# Substitutions in an antibody Fv against a cupin barrel protein

The target was a Cupin 2 conserved barrel domain-containing protein from Alphaproteobacteria.

Target sequence: MTAPRDLPYTITGRDLVSQIQDLRVQILTLSDGECIPWHFHSTVYDIFVCLQGITRIKTRGPDAQYFLAAGEHCTVAPNTAHEVSCQDTQGCKFVLVQGIGAHDFNLAGNAIAADNL

Starting Fv, numbered sequentially along each chain: VH: EVQLVESGGGLVQPGGSLRLSCVASGLDFSDGRTSWVRQAPGKGLEWVSAISGSGDSTYYSDSVKGRFTISRDSSMNTLYLQMDSLRVEDTAVYFCARKRRRSELDRNKPSNAFHYWGQGTLVTVSS VL: QSVVTQPPSVSAAPGQKVTISCSGGSFNIGDYDVSWYQQLPGTAPKLLIYDDDERPSGIPDRFSGSKSGTSATLDITGLQTGDEADYYCGTKDSSRNGMVFGGGTKLTVL

This is the structural model for those sequences.
Amino acid sequence: MTAPRDLPYTITGRDLVSQIQDLRVQILTLSDGECIPWHFHSTVYDIFVCLQGITRIKTRGPDAQYFLAAGEHCTVAPNTAHEVSCQDTQGCKFVLVQGIGAHDFNLAGNAIAADNL
Amino acid sequence: EVQLVESGGGLVQPGGSLRLSCVASGLDFSDGRTSWVRQAPGKGLEWVSAISGSGDSTYYSDSVKGRFTISRDSSMNTLYLQMDSLRVEDTAVYFCARKRRRSELDRNKPSNAFHYWGQGTLVTVSS
Amino acid sequence: QSVVTQPPSVSAAPGQKVTISCSGGSFNIGDYDVSWYQQLPGTAPKLLIYDDDERPSGIPDRFSGSKSGTSATLDITGLQTGDEADYYCGTKDSSRNGMVFGGGTKLTVL
């Protein structure tokens, strides 16, 4: 875990694989009941590649749902709100690849509205 | 048939400690996430704590974090809630609550709901 | 106060319909499955509705759930005196990896 500040969520594992130039590759581990809450990125694409379990990704605008088994992948465009969780009780592990752009994290909805207008 | 049976409640003074137990039959705590939910007299339900099926991840509400510790013993299929530094506000009936077993999941729908509940154990914190 | 709100009480006569609302926001009701629980006096909660509108086995179809946007609804038709209870909605609290419940609604059958 190499994040320099508190994130608005907690997951079991976040391992930095590499950060070179404008590329960041992480391996994330979610236990049952954990999620990366609904959020979007202003400029970067998120590429998800499942390693273990079933990774569930929901999007809005457009509305879609992806269930990724090991080896499967999907991509979420900038400004597309998405939520990441695991589908079953055994958790999941996946690679997150983020490329050129700001690696920001913008909560979608009202969760931080009172504090971050 | 699934049964959850809580025990270990009682009367304790502020600053004291208690350990609650929840014994399961008909399900295995290692097969999914389990929670403690409490209800103060005349009040609503409040989620307190949860532990993952693997036992490696634990979660707490802000009201109990740092004072309560959830754990389990997989060999005895028993969930525990160690409650330290108890306050009058912790007075409640404490329920063990469980989502569906993995074998009961159908379709690709998430299920966060508590399908199984114990009957609860009363904790009274009073001088 | 809970970030998910319910009316504190509702009432109706036997045989009538009652509607209990559960209001939240985008980060809870809008994003995650809603469940409903019945708590008869002196008993543990019992699941009535899960995944917004699904009934577990043994729950009669006069109990139904629905969700629109950031609001969920429990409908009870054919009201019986045995339905007099407290009713709670619940949904995911993603910031705590936990659950959040509404404050509860007392149903009185007149």

All structures and binding effects described here were predicted by computation, and none was measured at the bench.

## 1. VL F27S

VL F27S was predicted to be very harmful, and the starting design remained the running best. The phenylalanine, in CDR-L1, had lain against target residues L107, A108 and G109. With serine, no reliable binding mode emerged, perhaps because a small polar side chain could not cover the surface that the ring had covered.

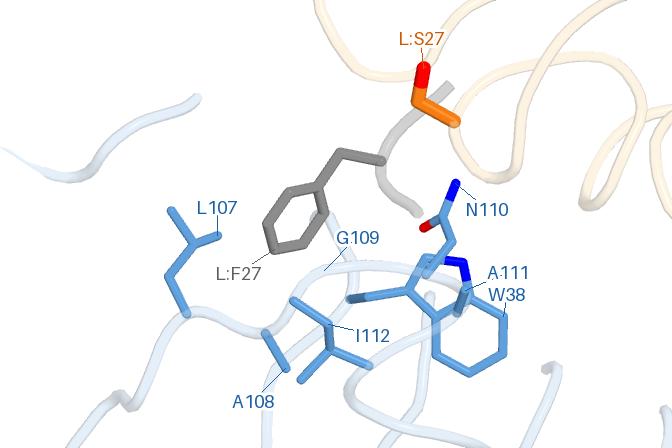
VL F27S near target L107, A108 and G109, with the old side chain in gray, the new one in orange and target residues in blue. Here and below, any dashes link polar atoms that lie close in one sampled model; only those that persist from model to model count as bonds in the text.

## 2. VL S94W

With VL S94W, predicted affinity increased greatly, making this variant the running best. The CDR-L3 serine had only grazed target C35 and P37, whereas tryptophan rested against target P8, Y9 and P37. Proline rings pair well with aromatic faces, so the indole probably filled a site that serine had left nearly empty.

Elsewhere, VH L105 reached target T89, and VH R107 met target F67 and formed a salt bridge with target E72. VL D31 lost a hydrogen bond to target W38.

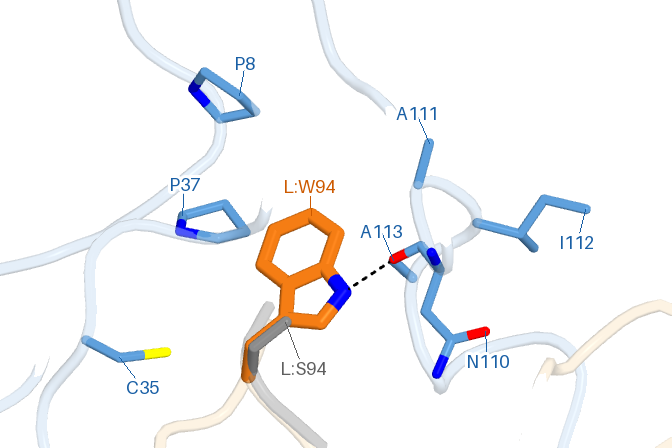
VL S94W with target P8, C35 and P37.

## 3. VH D31R/R102N

The pair VH D31R/R102N scored far below the running best and was discarded. VH D31, in CDR-H1, had made a backbone hydrogen bond to target T89. VH R102, in CDR-H3, had formed a salt bridge with target D88 and leaned on target Q90.

The variant could not be placed on the target with confidence. Asparagine lacks the charge and reach of arginine, but the charge reversal at VH position 31 may also have contributed.

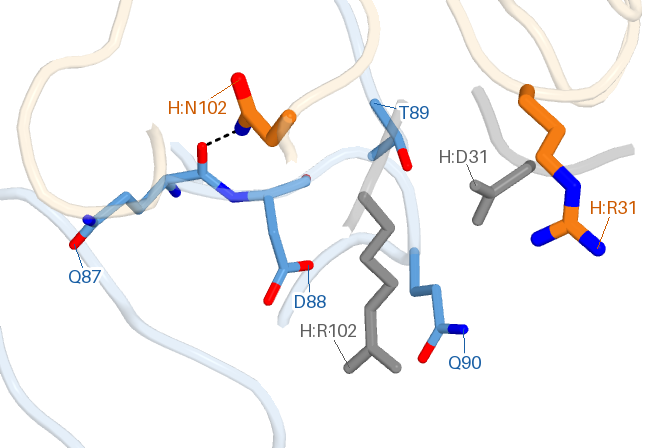
VH D31R/R102N beside target Q87, D88, T89 and Q90.

## 4. VH G32L/VL F27S

VH G32L/VL F27S was predicted to be strongly deleterious, leaving the running best unchanged. VH G32, in CDR-H1, had sat at the edge of contact with target D32, T89 and Q90, while VL F27 no longer had a consistent partner.

No dependable complex was obtained. Leucine might have crowded the site or strained a backbone suited to glycine. However, VL F27S had already fared badly alone in the starting design, so either substitution could have been responsible.

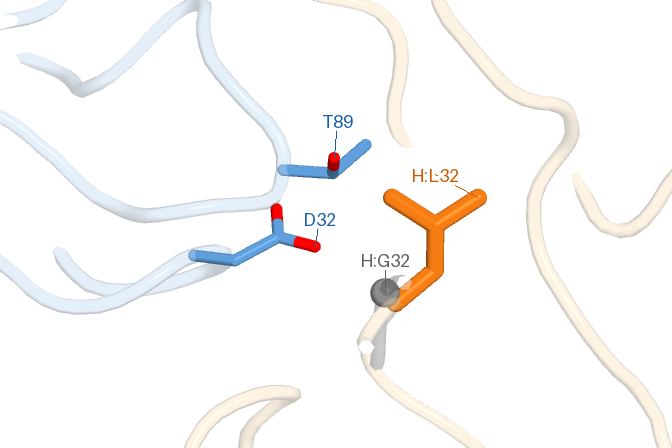
VH G32L near target D32 and T89, with the variant superimposed on the earlier design's pose.

## 5. VH S30G/VL K92F

Predicted affinity decreased sharply with VH S30G/VL K92F, and neither substitution was kept. VH S30, in CDR-H1, had formed a backbone hydrogen bond with target Q90, and VL K92, in CDR-L3, had rested against target C35. The variant had no well-defined position on the target. Glycine may have loosened its loop, or the rigid phenyl ring may have fitted poorly where a flexible lysine had been.

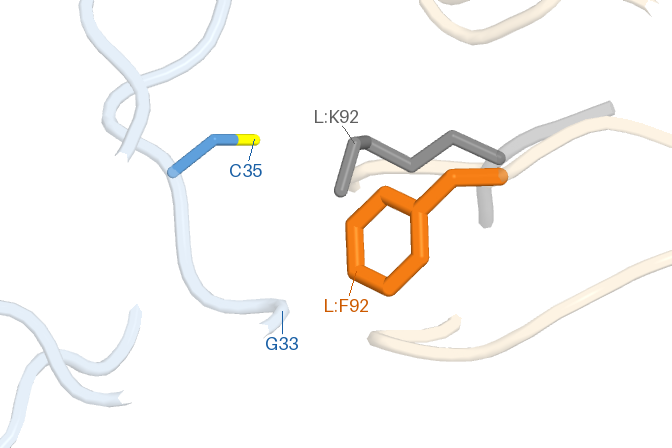
VL K92F beside target G33 and C35, with the variant overlaid on the earlier design's pose.

## 6. VH R102H

VH R102H was expected to hurt binding and was not adopted. Arginine had paired with the carboxylate of target D88 and lain along target Q90, but histidine only brushed target Q87, D88 and T89. Being shorter and mostly uncharged at neutral pH, it probably could not hold this loop as well.

Other parts of CDR-H3 also lost their grip. VH L105 parted from target T89 and VH P110 from target Q87, and the salt bridge between VH R107 and target E72 disappeared.

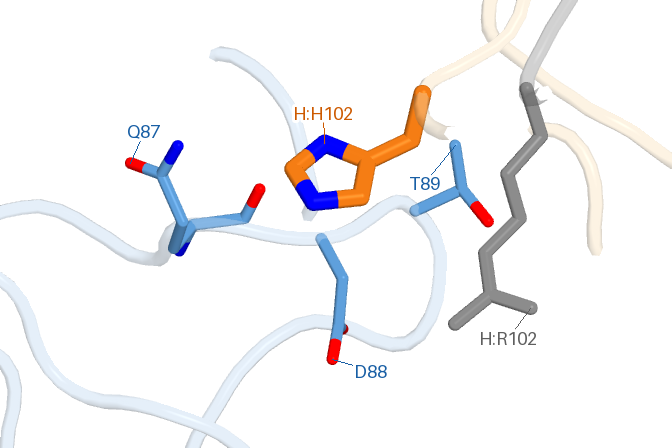
VH R102H with target Q87, D88 and T89, the old binder being superimposed on the new pose.

## 7. VL K92S

The single substitution VL K92S scored far below the running best, so lysine stayed. It had been in contact with target C35, and without it the modelling gave no convincing complex.

Both variants that replaced this lysine had now fared badly, although phenylalanine had not been tested alone. One reading is that the site needed a long, flexible chain ending in a hydrogen-bond donor. In the starting design, VL K92 had also bonded to the backbone of target G33.

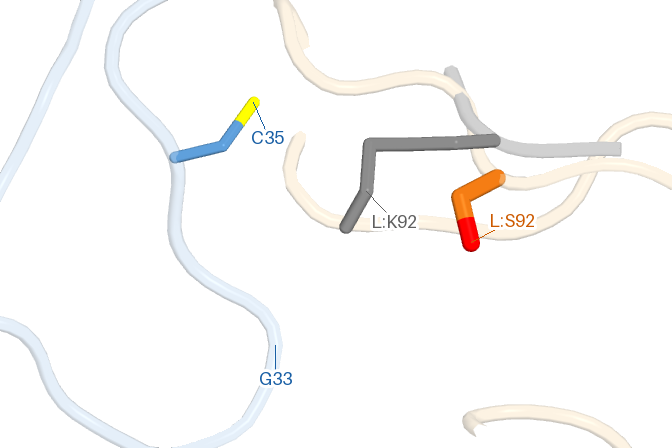
VL K92S near target G33 and C35, with the variant placed on the earlier design's pose.

## 8. VH P110H/H115F

VH P110H/H115F was predicted to be beneficial, and both CDR-H3 substitutions joined VL S94W in the running best. VH P110 had touched target R56, F67 and Q87, and histidine retained the contacts with R56 and F67. Neither residue at VH position 115 consistently reached the target.

VH S57 also lost its hydrogen bond to target S31, and VH R107 stopped packing against target F67. These contacts did not explain the gain, which could not be assigned to either substitution.

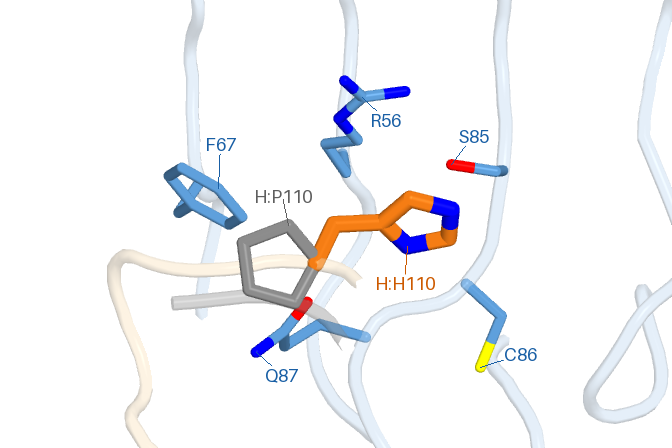
VH P110H with target R56, F67 and Q87.

## 9. VH R102M/VL D31E

With VH R102M/VL D31E, predicted affinity decreased, and the running best stood. VH R102, which in this background lay against target Q90, gave way to a methionine against target D88. In CDR-L1, glutamate preserved the aspartate's packing and backbone hydrogen bond with target W38 and its salt bridge with target R60, but not its hydrogen bond to the backbone of target N110.

VH L105 also left target D88, and VH R107 lost contact with target I54 and the backbone of F67. The longer acid, the missing positive charge or both may have been the cause.

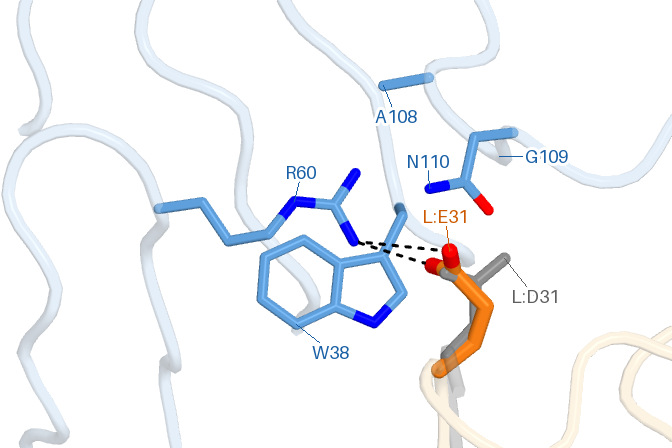
VL D31E among target W38, R60 and N110.

## 10. VL D31S

VL D31S was predicted to be very harmful and was set aside. Serine kept the backbone hydrogen bond to target W38 but no longer packed against that residue. The salt bridge with target R60 became an ordinary hydrogen bond, and this position's bond to the backbone of target N110 was lost.

Farther away, VH R33 and K99 stopped packing against target D32, as did VH L105 against target D88. New contacts joined VH S57 to target S31, VL S26 to target N110 and VL F27 to target L107, but evidently did not compensate. Together with the glutamate variant, this suggested that the site favored a negative charge, possibly at aspartate's particular length.

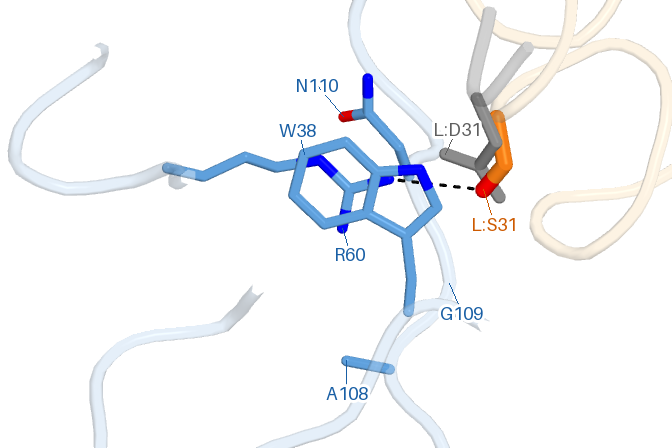
VL D31S with target W38, R60 and N110.

## 11. VH S57K/VL Y32R

VH S57K/VL Y32R was expected to hurt binding severely, and the pair was dropped. VH S57, in CDR-H2, had hydrogen-bonded to target T12, while VL Y32, in CDR-L1, had nestled against target W38 and E83. No trustworthy arrangement was found for the variant. Lysine may have been too long for the serine's site, or arginine a poor replacement for aromatic packing, even with a glutamate nearby.

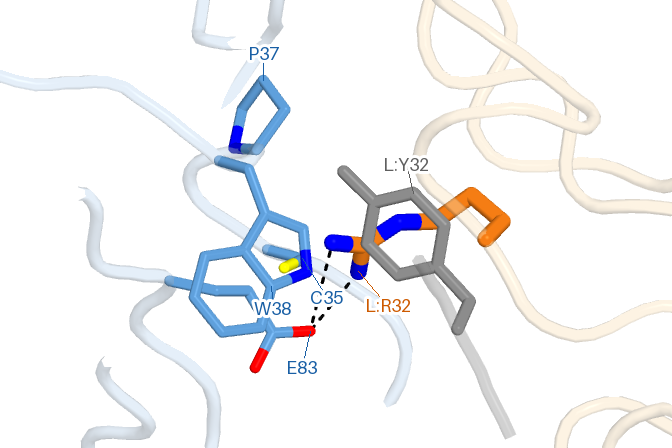
VL Y32R near target C35, P37, W38 and E83.

## 12. VL W94S

The reversion VL W94S scored far below the running best, so tryptophan was retained. Its indole had covered target P8, Y9, P37 and L107, and with serine the Fv had no clear predicted placement. The same exchange had now been tested in both directions and in different backgrounds, supporting the inference that this largely nonpolar patch was an anchor.

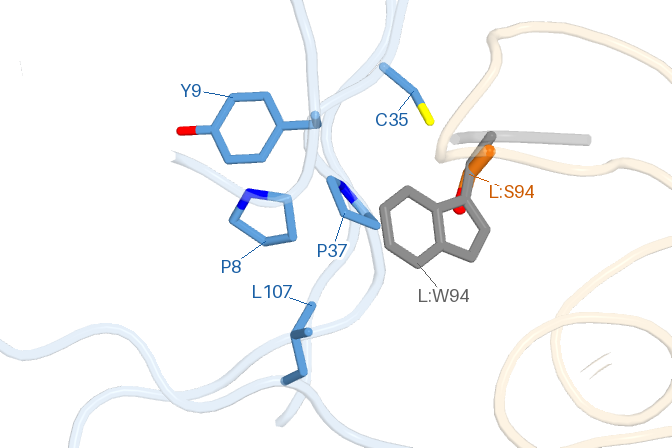
VL W94S with target P8, Y9, P37 and L107.

## 13. VH S52P/N108R

VH S52P/N108R was predicted to be helpful, and the variant became the running best. In CDR-H2, proline settled against target S31, which serine had scarcely reached. In CDR-H3, asparagine had skimmed target F67, and arginine made similarly faint contact with target Q65 and F67.

Hydrogen bonds appeared from VH D56 to target S31 and from VH H110 to target Q87, while packing was lost between VH K99 and target D32 and between VH R107 and target I54. Proline may have steadied its loop in a useful shape, but its effect was not separated from that of the arginine.

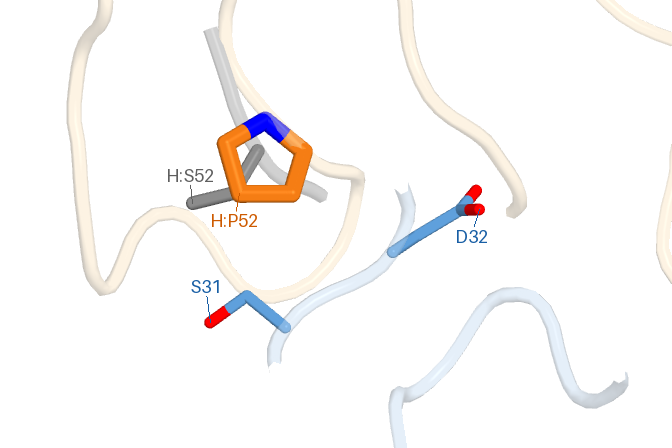
VH S52P beside target S31 and D32.

## 14. VH D106N/VL N28Y

VH D106N/VL N28Y was predicted to be deleterious and was not carried forward. VH D106, in CDR-H3, had made a backbone hydrogen bond to target Q87, which asparagine only grazed. VL N28, in CDR-L1, had rested on target N110, whereas tyrosine found no lasting partner.

VH R107 gained a backbone hydrogen bond to target Q87, and VL S26 and F27 met target G109. However, backbone hydrogen bonds were lost from VH S30 to target Q90 and from VH K109 to target Q87, and VH L105 left target T89. A looser hold on this target loop may explain the result, although either substitution could have caused it.

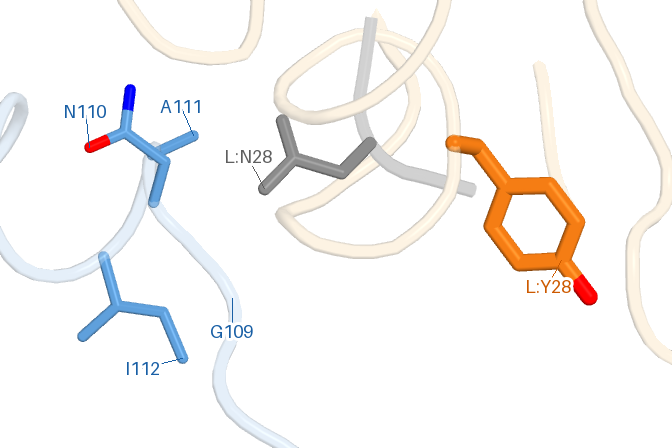
VL N28Y near target G109, N110, A111 and I112.

## The final design

The best design overall was variant 13, which carried VH S52P/N108R/P110H/H115F and VL S94W. It scored far above the starting Fv, and its interface was predicted with confidence.

Final sequence: VH: EVQLVESGGGLVQPGGSLRLSCVASGLDFSDGRTSWVRQAPGKGLEWVSAIPGSGDSTYYSDSVKGRFTISRDSSMNTLYLQMDSLRVEDTAVYFCARKRRRSELDRRKHSNAFFYWGQGTLVTVSS VL: QSVVTQPPSVSAAPGQKVTISCSGGSFNIGDYDVSWYQQLPGTAPKLLIYDDDERPSGIPDRFSGSKSGTSATLDITGLQTGDEADYYCGTKDWSRNGMVFGGGTKLTVL

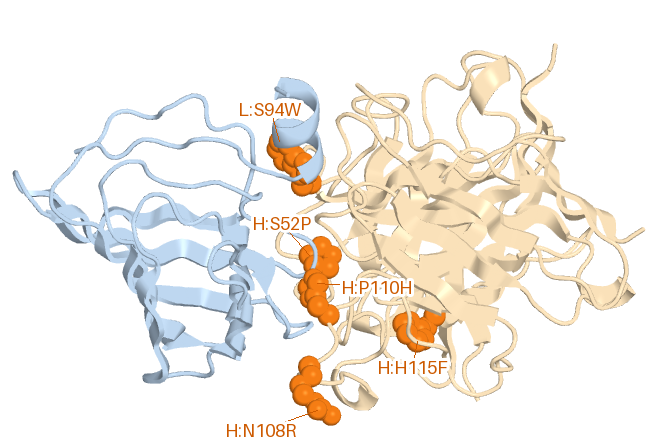
The final complex, with the target in pale blue, the binder in pale orange and side chains that differ from the start as orange spheres.

## What this target wants from a binder

The clearest preferences lay in VL. The predictions favored a large aromatic side chain at VL position 94, against target P8, P37 and L107. They also favored aspartate at VL position 31, linking target W38, R60 and N110, and lysine at VL position 92, beside target G33 and C35.

In VH, they favored arginine at position 102, within reach of target D88, with surrounding backbone hydrogen bonds holding the target loop from Q87 to Q90. VH P110H/H115F and VH S52P/N108R were supported only as pairs.

The predictions argued against serine at VL positions 27, 31, 92 and 94, and against histidine at VH position 102. Less certainly, because other substitutions accompanied them, they also disfavored added bulk at VH position 32 or VL position 28, and positive charges at VH positions 31 and 57 or VL position 32.